User: The target is the transcriptional regulator MerD, from a mine drainage metagenome.

Target sequence: MSDPSRYTISQVARTARVISQARAYRVMELVRPCAVTAAGYQFFDDIGVERVCFIAVATRAGLPLVDLAKLLSSLDQGHSEEFQEACLQLHQRLKERRRSLTHFRRLLNRICTNAGMQSGPGITP

Starting nanobody: QVQLVESGGGLVQAEGSLRLSCLVSGDVYEILLAGWYRQAPGKQREFVARIYSDDATDYADSVRGRFTISKDNSKKTLYLQMGSLQPEDTAVYYCRLFSGSFYWGQGTQVTVSS

Predicted structure:
């Protein structure tokens, strides 16, 4: 599909703000324009939107921007081994966050269950 | 596998109205960006309207004030309400979705006769 969609910096930044809220400015630092006019206006394409959304979603999931920057830098530079290692590290961070969230959900469920029960709660202080 | 299926196109008289629908099917976690594009015979595909997950919208100048994009997340459906249609709006209309990757529908023909 040769649909050269063009986005202004404001349009791409809105995508980042909707997804990552207060960190949108930081997300835009990791995205390169596809074109710059003689007057200095920056334009982005679909690849830029994909990158912005990738970074913003990861940031919303609580992944550090520094780890994402490392992944993207190794990708941009064609450093295949560094890219694979960064991928594995991010996957490991996701597993750790999932485990932590699962643990908290179990604690929360116990508290909510005990608050709704009149006798014999399963949680001991 | 994500699929987009447009419907609601057809033949309409100038100054008439149409409502296009785009049903999103498949394993879609979150729709981050959605929109409508159109392609007239012999022309490049052009942007028509875009809606963000927070319901903010963008429109091409040629349709602003006449077209309204909307979505229904519970039905996984994107809409384009087209009013005050003119012969130059004749095109194949494509819905487009971004959910980590970009997806295109097959298109639906809109023909506006004078």
């Amino acid at each position: 599909m040769s649909d050269p969609s063009r986005y202004t910096i404001s349009q791409v930044a809105r995508t980042a703000r909707v997804i990552s809220q207060a960190r949108a400015y930081r997300v835009m630092e990791l995205v390169r324009p596809c074109a710059v006019t003689a007057a200095g206006y920056q334009f982005f394409d679909d690849i830029g939107v994909e990158r912005v959304c990738f970074i913003a979603v990861a940031t919303r999931a609580g992944l550090p921007l520094v780890d994402l920057a490392k992944l993207l830098s190794s990708l941009d530079q064609g450093h295949s081994e560094e890219f694979q290692e960064a991928c594995l590290q991010l996957h490991q961070r996701l597993k750790e966050r999932r485990r932590s969230l699962t643990h908290f959900r179990r604690l929360l469920n116990r508290i909510c269950t005990n608050a709704g029960m009149q006798s014999g709660p399963g949680i001991t202080p | 596998q994500v699929q987009l299926v447009e419907s609601g196109g057809g033949l309409v008289q100038a100054e008439g109205s149409l409502r296009l629908s785009c049903l999103v099917s498949g394993d879609v976690y979150e729709i981050l960006l959605a929109g409508w594009y159109r392609q007239a015979p012999g022309k490049q595909r052009e942007f028509v309207a875009r809606i963000y997950s927070d319901d903010a919208t963008d429109y091409a100048d040629s349709v602003r004030g006449r077209f309204t994009i909307s979505k229904d997340n519970s039905k996984k459906t994107l809409y384009l309400q087209m009013g005050s249609l003119q012969p130059e709006d004749t095109a194949v209309y494509y819905c487009r979705l971004f959910s980590g990757s970009f997806y295109w529908g097959q298109g639906t023909q809109v023909t506006v006769s004078s």

How does this design sit?

Expert: All structures and changes in binding here are computed predictions, not measurements. Numbering runs sequentially along each chain, and residues are the nanobody's unless assigned to the target.

The nanobody covers a mostly helical surface. Glu30, Asp54 and Arg96 form salt bridges with target Arg60, Arg14 and Asp46, respectively. Leu32, Tyr52, Phe98 and Phe102 supply much of the packing.

User: What happens with Tyr52 to Trp and Phe102 to Tyr?

Expert: The variant ranks about the same, so the starting design remains the current lead. The larger Trp52 keeps target Arg14 and reaches target Tyr7 and Gln11. Tyr102 keeps target Glu50 but loses target Asp46 and Val49. The pose shifts, and gains and losses may cancel.

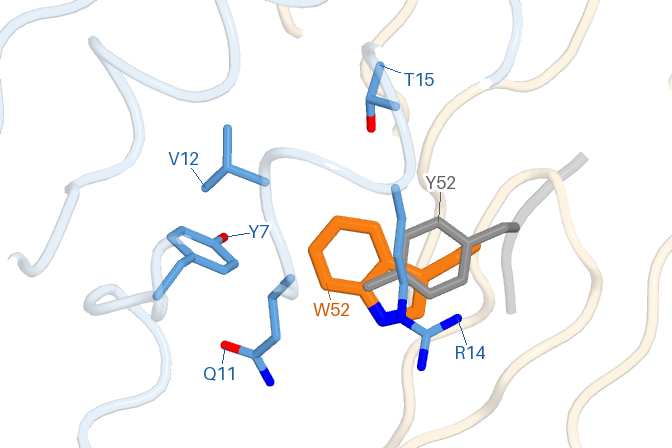
Tyr52 to Trp, with the old side chain gray, the new one orange, and target residues including Tyr7, Gln11 and Arg14 blue. In every panel, a dashed line is a polar contact in that particular model; the text follows the consensus of the predictions, so the two can differ.

User: Arg96 to Asp with Phe102 to Tyr?

Expert: The calculation strongly disfavors this pair and finds no reliable pose. Arg96 hydrogen-bonds to target Tyr7 and pairs with target Asp46, so Asp probably replaces attraction with repulsion, though Tyr102 may contribute.

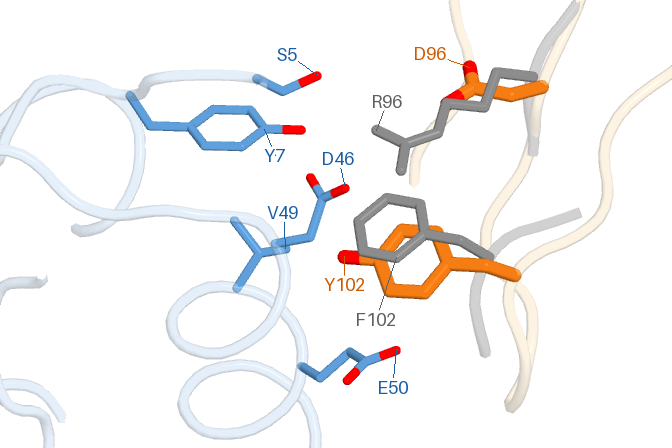
Arg96 to Asp and Phe102 to Tyr, overlaid on the earlier pose near target Tyr7, Asp46 and Glu50.

User: Arg50 to Ile with Phe98 to Ser?

Expert: This ranks far lower, and its placement is uncertain. Arg50 lies against target Tyr7, and Phe98 against target Glu50 and Cys53. Shortening both probably strips away useful packing.

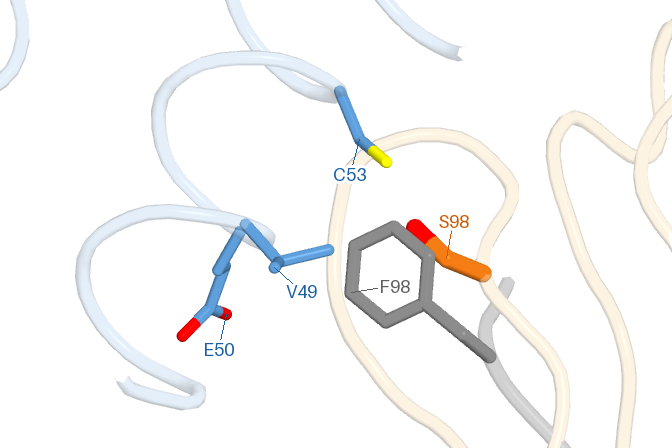
Phe98 to Ser beside target Val49, Glu50 and Cys53.

User: Leu32 to Phe with Arg50 to Tyr?

Expert: The predicted effect is negative. Rigid rings may fit poorly where Leu32 meets target Ile19 and Cys53 and Arg50 meets target Tyr7, but no dependable pose confirms that.

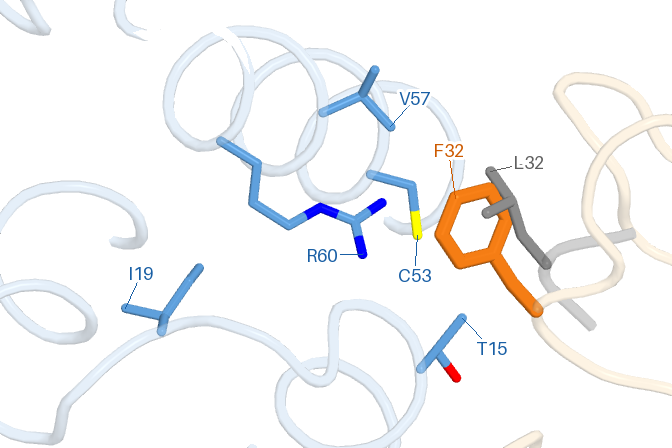
Leu32 to Phe near target Ile19 and Cys53.

User: Leu32 to Val?

Expert: It ranks higher and becomes the current lead. Val32 keeps target Ile19 and gives up target Cys53, while Asp58 gains contact with target Gln11. A shorter hydrophobic side chain may let the nanobody settle more comfortably.

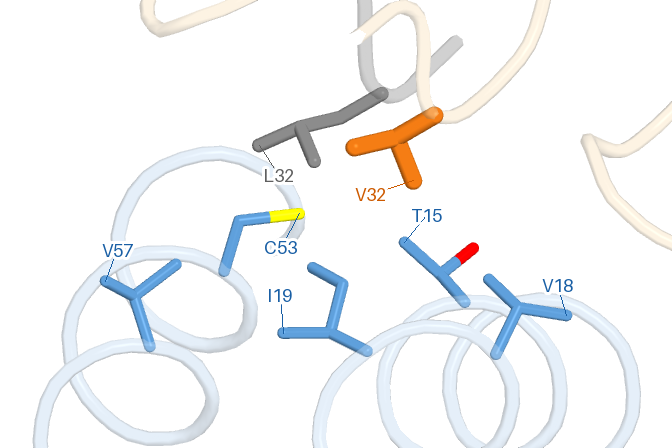
Leu32 to Val near target Val18, Ile19 and Cys53.

User: Phe102 to Tyr alone?

Expert: It is strongly disfavored, with no trustworthy pose. Phe102 rests against target Asp46, Val49 and Glu50, where an added hydroxyl may be hard to accommodate. The earlier variant with Trp52 tolerates Tyr102, perhaps because its pose shifts.

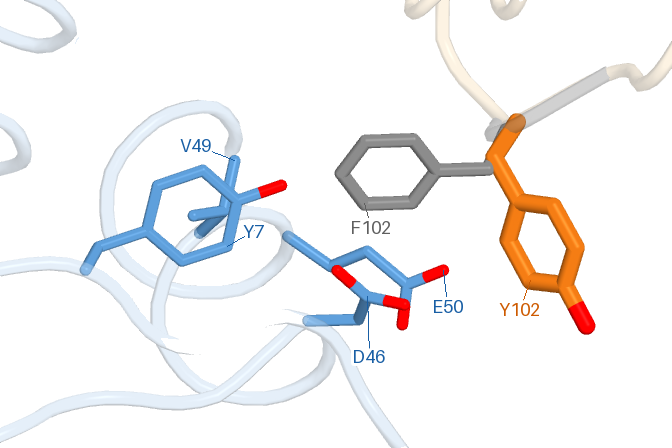
Phe102 to Tyr, overlaid on the earlier pose beside target Asp46, Val49 and Glu50.

User: Leu33 to Arg with Asp58 to Arg?

Expert: The predicted effect is strongly negative, and the pose is unresolved. Leu33 only grazes target Thr15, and Asp58 touches target Gln11. Two long, positive side chains may crowd this area or be repelled by target Arg14.

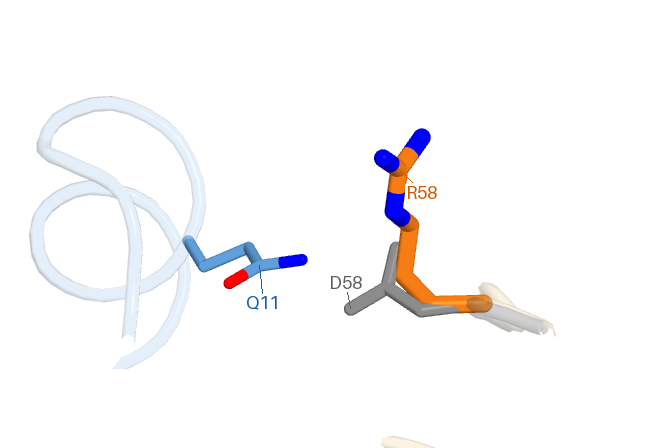
Asp58 to Arg, overlaid on the earlier pose beside target Gln11.

User: Tyr52 to Gln with Phe102 to Val?

Expert: The variant ranks far lower and cannot be placed reliably. It removes one ring from target Arg14 and another from around target Val49. Losing either broad surface could explain the drop.

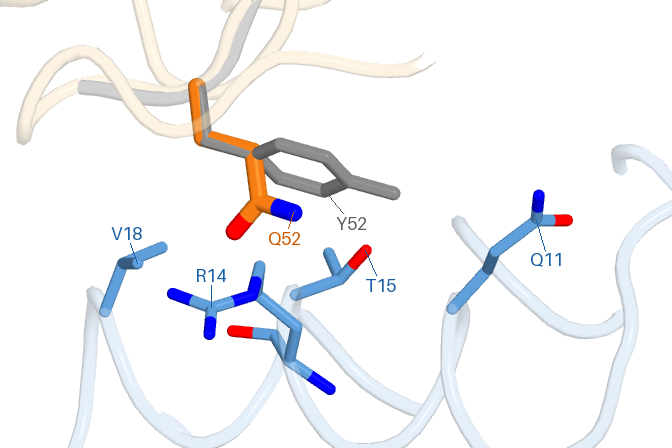
Tyr52 to Gln, overlaid on the earlier pose near target Gln11 and Arg14.

User: Tyr29 to Trp with Ala56 to Leu?

Expert: The calculation strongly disfavors it. Tyr29 scarcely reaches target Arg60, while Ala56 sits against target Arg14. Extra bulk may obstruct the approach, but the new pose is too uncertain to tell.

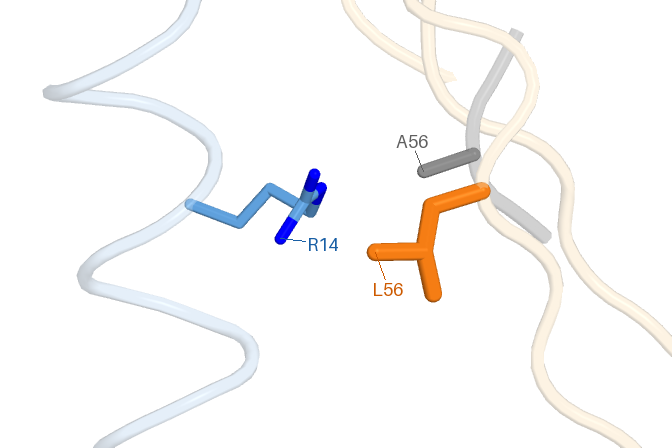
Ala56 to Leu beside target Arg14.

User: Val32 to Leu with Ala34 to Met?

Expert: The ranking is essentially unchanged, so neither edit is kept. Position 32 trades target Ile19 for target Arg17, and Glu30 moves its salt bridge to that arginine too. Position 34 makes no steady target contact either way. These contacts leave it unclear why restoring Leu costs nothing here.

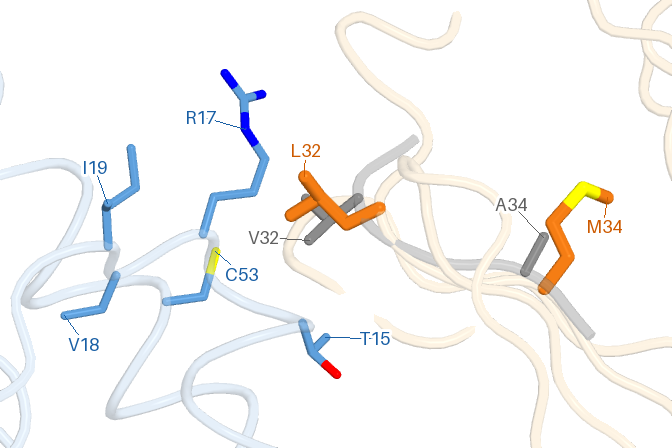
Val32 to Leu and Ala34 to Met, with target Arg17 and Ile19.

User: Leu33 to Trp with Ala56 to Gly?

Expert: This pair is favored and becomes the current lead. Where Leu33 brushes target Thr15, Trp33 lies against target Tyr7, and Phe98 gains target Val49. Gly56 gives up most of the contact with target Arg14. Added aromatic packing, extra room at 56, or both may help.

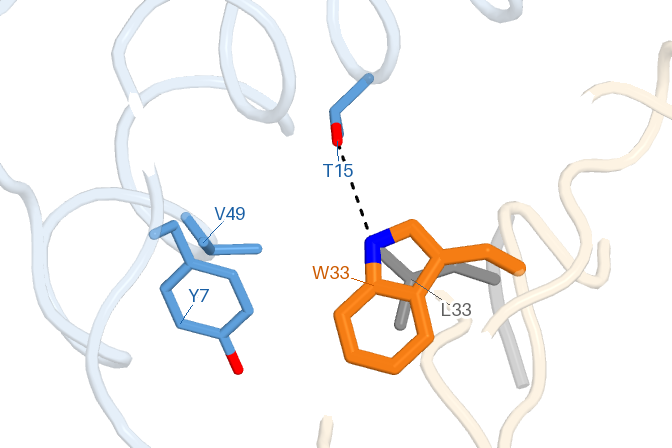
Leu33 to Trp among target Tyr7, Thr15 and Val49.

User: Asp54 to Val with Phe98 to Glu?

Expert: It ranks far lower, without a credible pose. Val cannot keep Asp54's salt bridge to target Arg14. Glu98 would also replace a ring covering target Val49, Glu50 and Cys53 with a negative charge, probably unwelcome beside another glutamate.

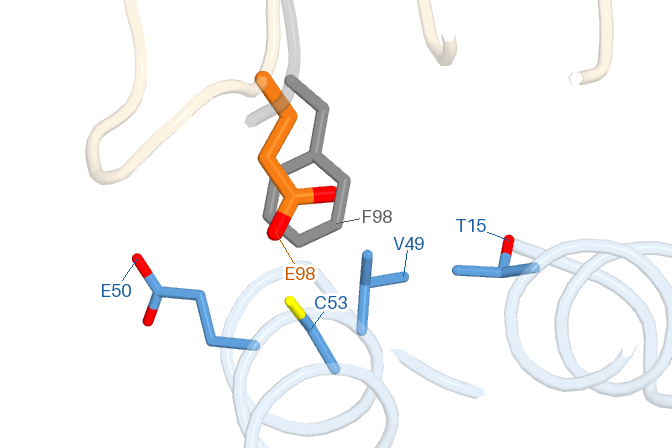
Phe98 to Glu, overlaid on the earlier pose against target Val49, Glu50 and Cys53.

User: Val32 to Ser with Arg96 to Glu?

Expert: The predicted effect is strongly negative, and no clear pose emerges. Polar Ser is a poor substitute for Val against target Ile19, and Glu96 probably repels target Asp46, the arginine's former partner.

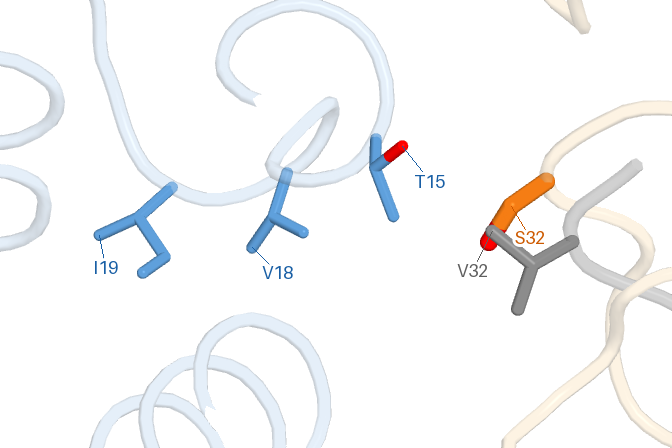
Val32 to Ser near target Thr15, Val18 and Ile19.

User: Trp33 to Phe with Ser53 to Lys?

Expert: This ranks higher, and both edits join the current lead. The smaller ring at 33 moves from target Tyr7 to target Val49. Lys53 lies against target Val18, which Ser hardly reaches, and Asp58 gains a hydrogen bond to target Gln11. Together these seem to outweigh placing a positive charge near target Arg60.

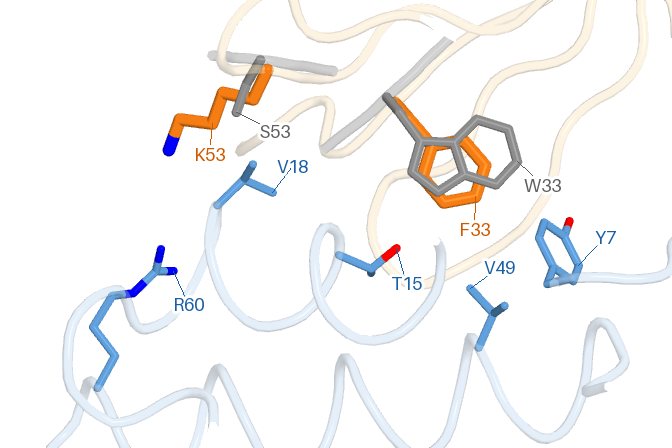
Trp33 to Phe and Ser53 to Lys, with target Tyr7, Val18, Val49 and Arg60.

User: Glu30 to Val?

Expert: The calculation disfavors it. The salt bridge to target Arg60 disappears, and Val30 finds no lasting contact. Lys53 is no longer close to that arginine, but the relief apparently fails to compensate.

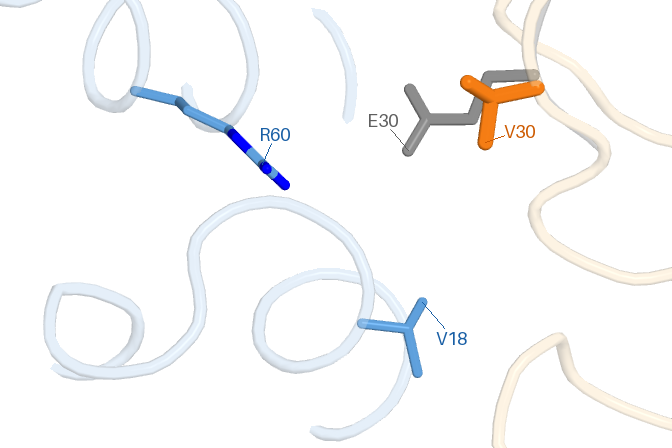
Glu30 to Val, with target Val18 and Arg60.

User: Tyr52 to Trp alone?

Expert: The predicted effect is about neutral, so Tyr stays. Trp52 keeps target Arg14 and adds target Gln11 and Thr15, while Asp58 loses its packing against that glutamine. The larger ring may simply trade one contact for another.

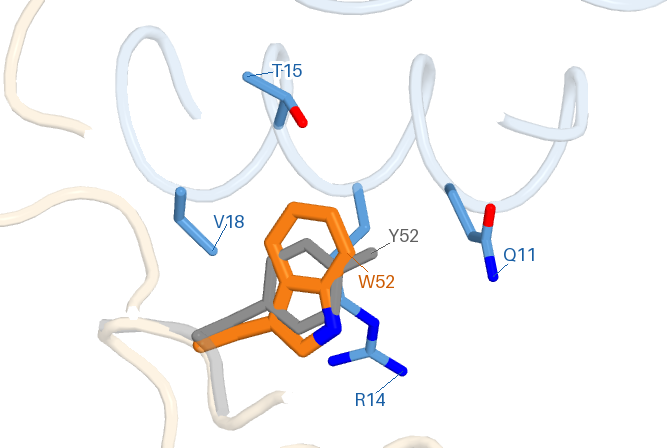
Tyr52 to Trp beside target Gln11, Arg14 and Thr15.

User: Glu30 to Tyr with Arg96 to Lys?

Expert: The variant ranks lower. Tyr30 exchanges the salt bridge with target Arg60 for a hydrogen bond to the backbone of target Val18. Lys96 preserves the links to target Tyr7 and Asp46. The lost bridge is a plausible cause, as with Val30, though Lys96 may also cost something.

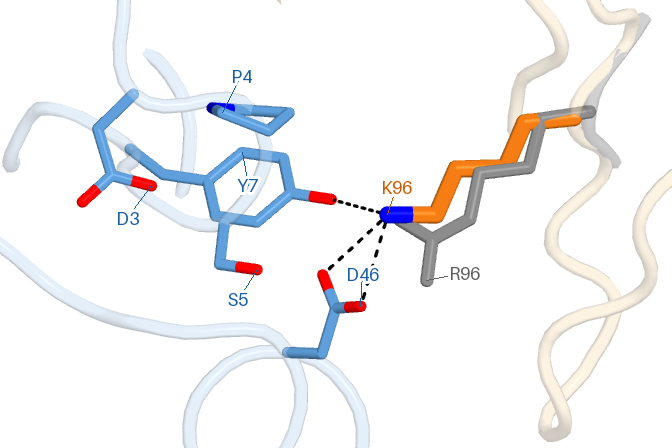
Arg96 to Lys beside target Tyr7 and Asp46.

User: Which design is best overall?

Expert: The one carrying Leu32 to Val, Leu33 to Phe, Ser53 to Lys and Ala56 to Gly. It ranks far higher than the start, and its interface is predicted with confidence.

Final sequence: QVQLVESGGGLVQAEGSLRLSCLVSGDVYEIVFAGWYRQAPGKQREFVARIYKDDGTDYADSVRGRFTISKDNSKKTLYLQMGSLQPEDTAVYYCRLFSGSFYWGQGTQVTVSS

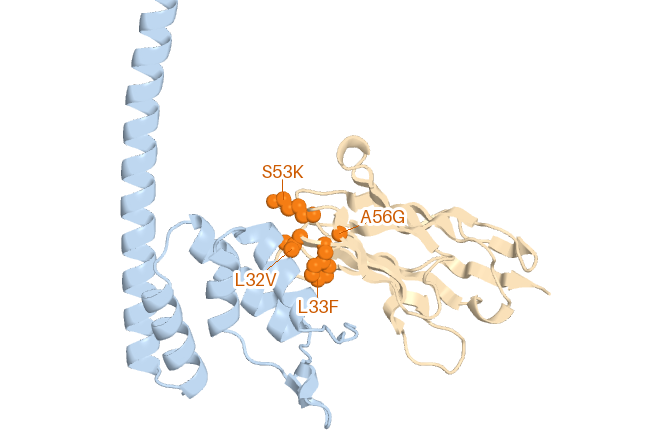
The final complex, with the target pale blue, the nanobody pale orange and the changed side chains as orange spheres.

User: What does this target want from a binder?

Expert: The predictions favor matched charges around a hydrophobic, aromatic center. That means acidic residues at 30 and 54 for target Arg60 and Arg14, and Arg96 for target Asp46 and Tyr7. Phe33, Phe98 and Phe102 gather around target Val49, and compact Val32 meets target Ile19. Either Tyr or Trp at 52 covers target Arg14, while Arg50, Lys53 and Asp58 meet target Tyr7, Val18 and Gln11.

The calculation disfavors replacing Glu30 with Val or, on its own, adding a hydroxyl to Phe102. Paired edits, where blame is less certain, also argue against acids at 96 or 98, removing the rings at 52, 98 or 102, arginines at 33 and 58, and bulk at 56.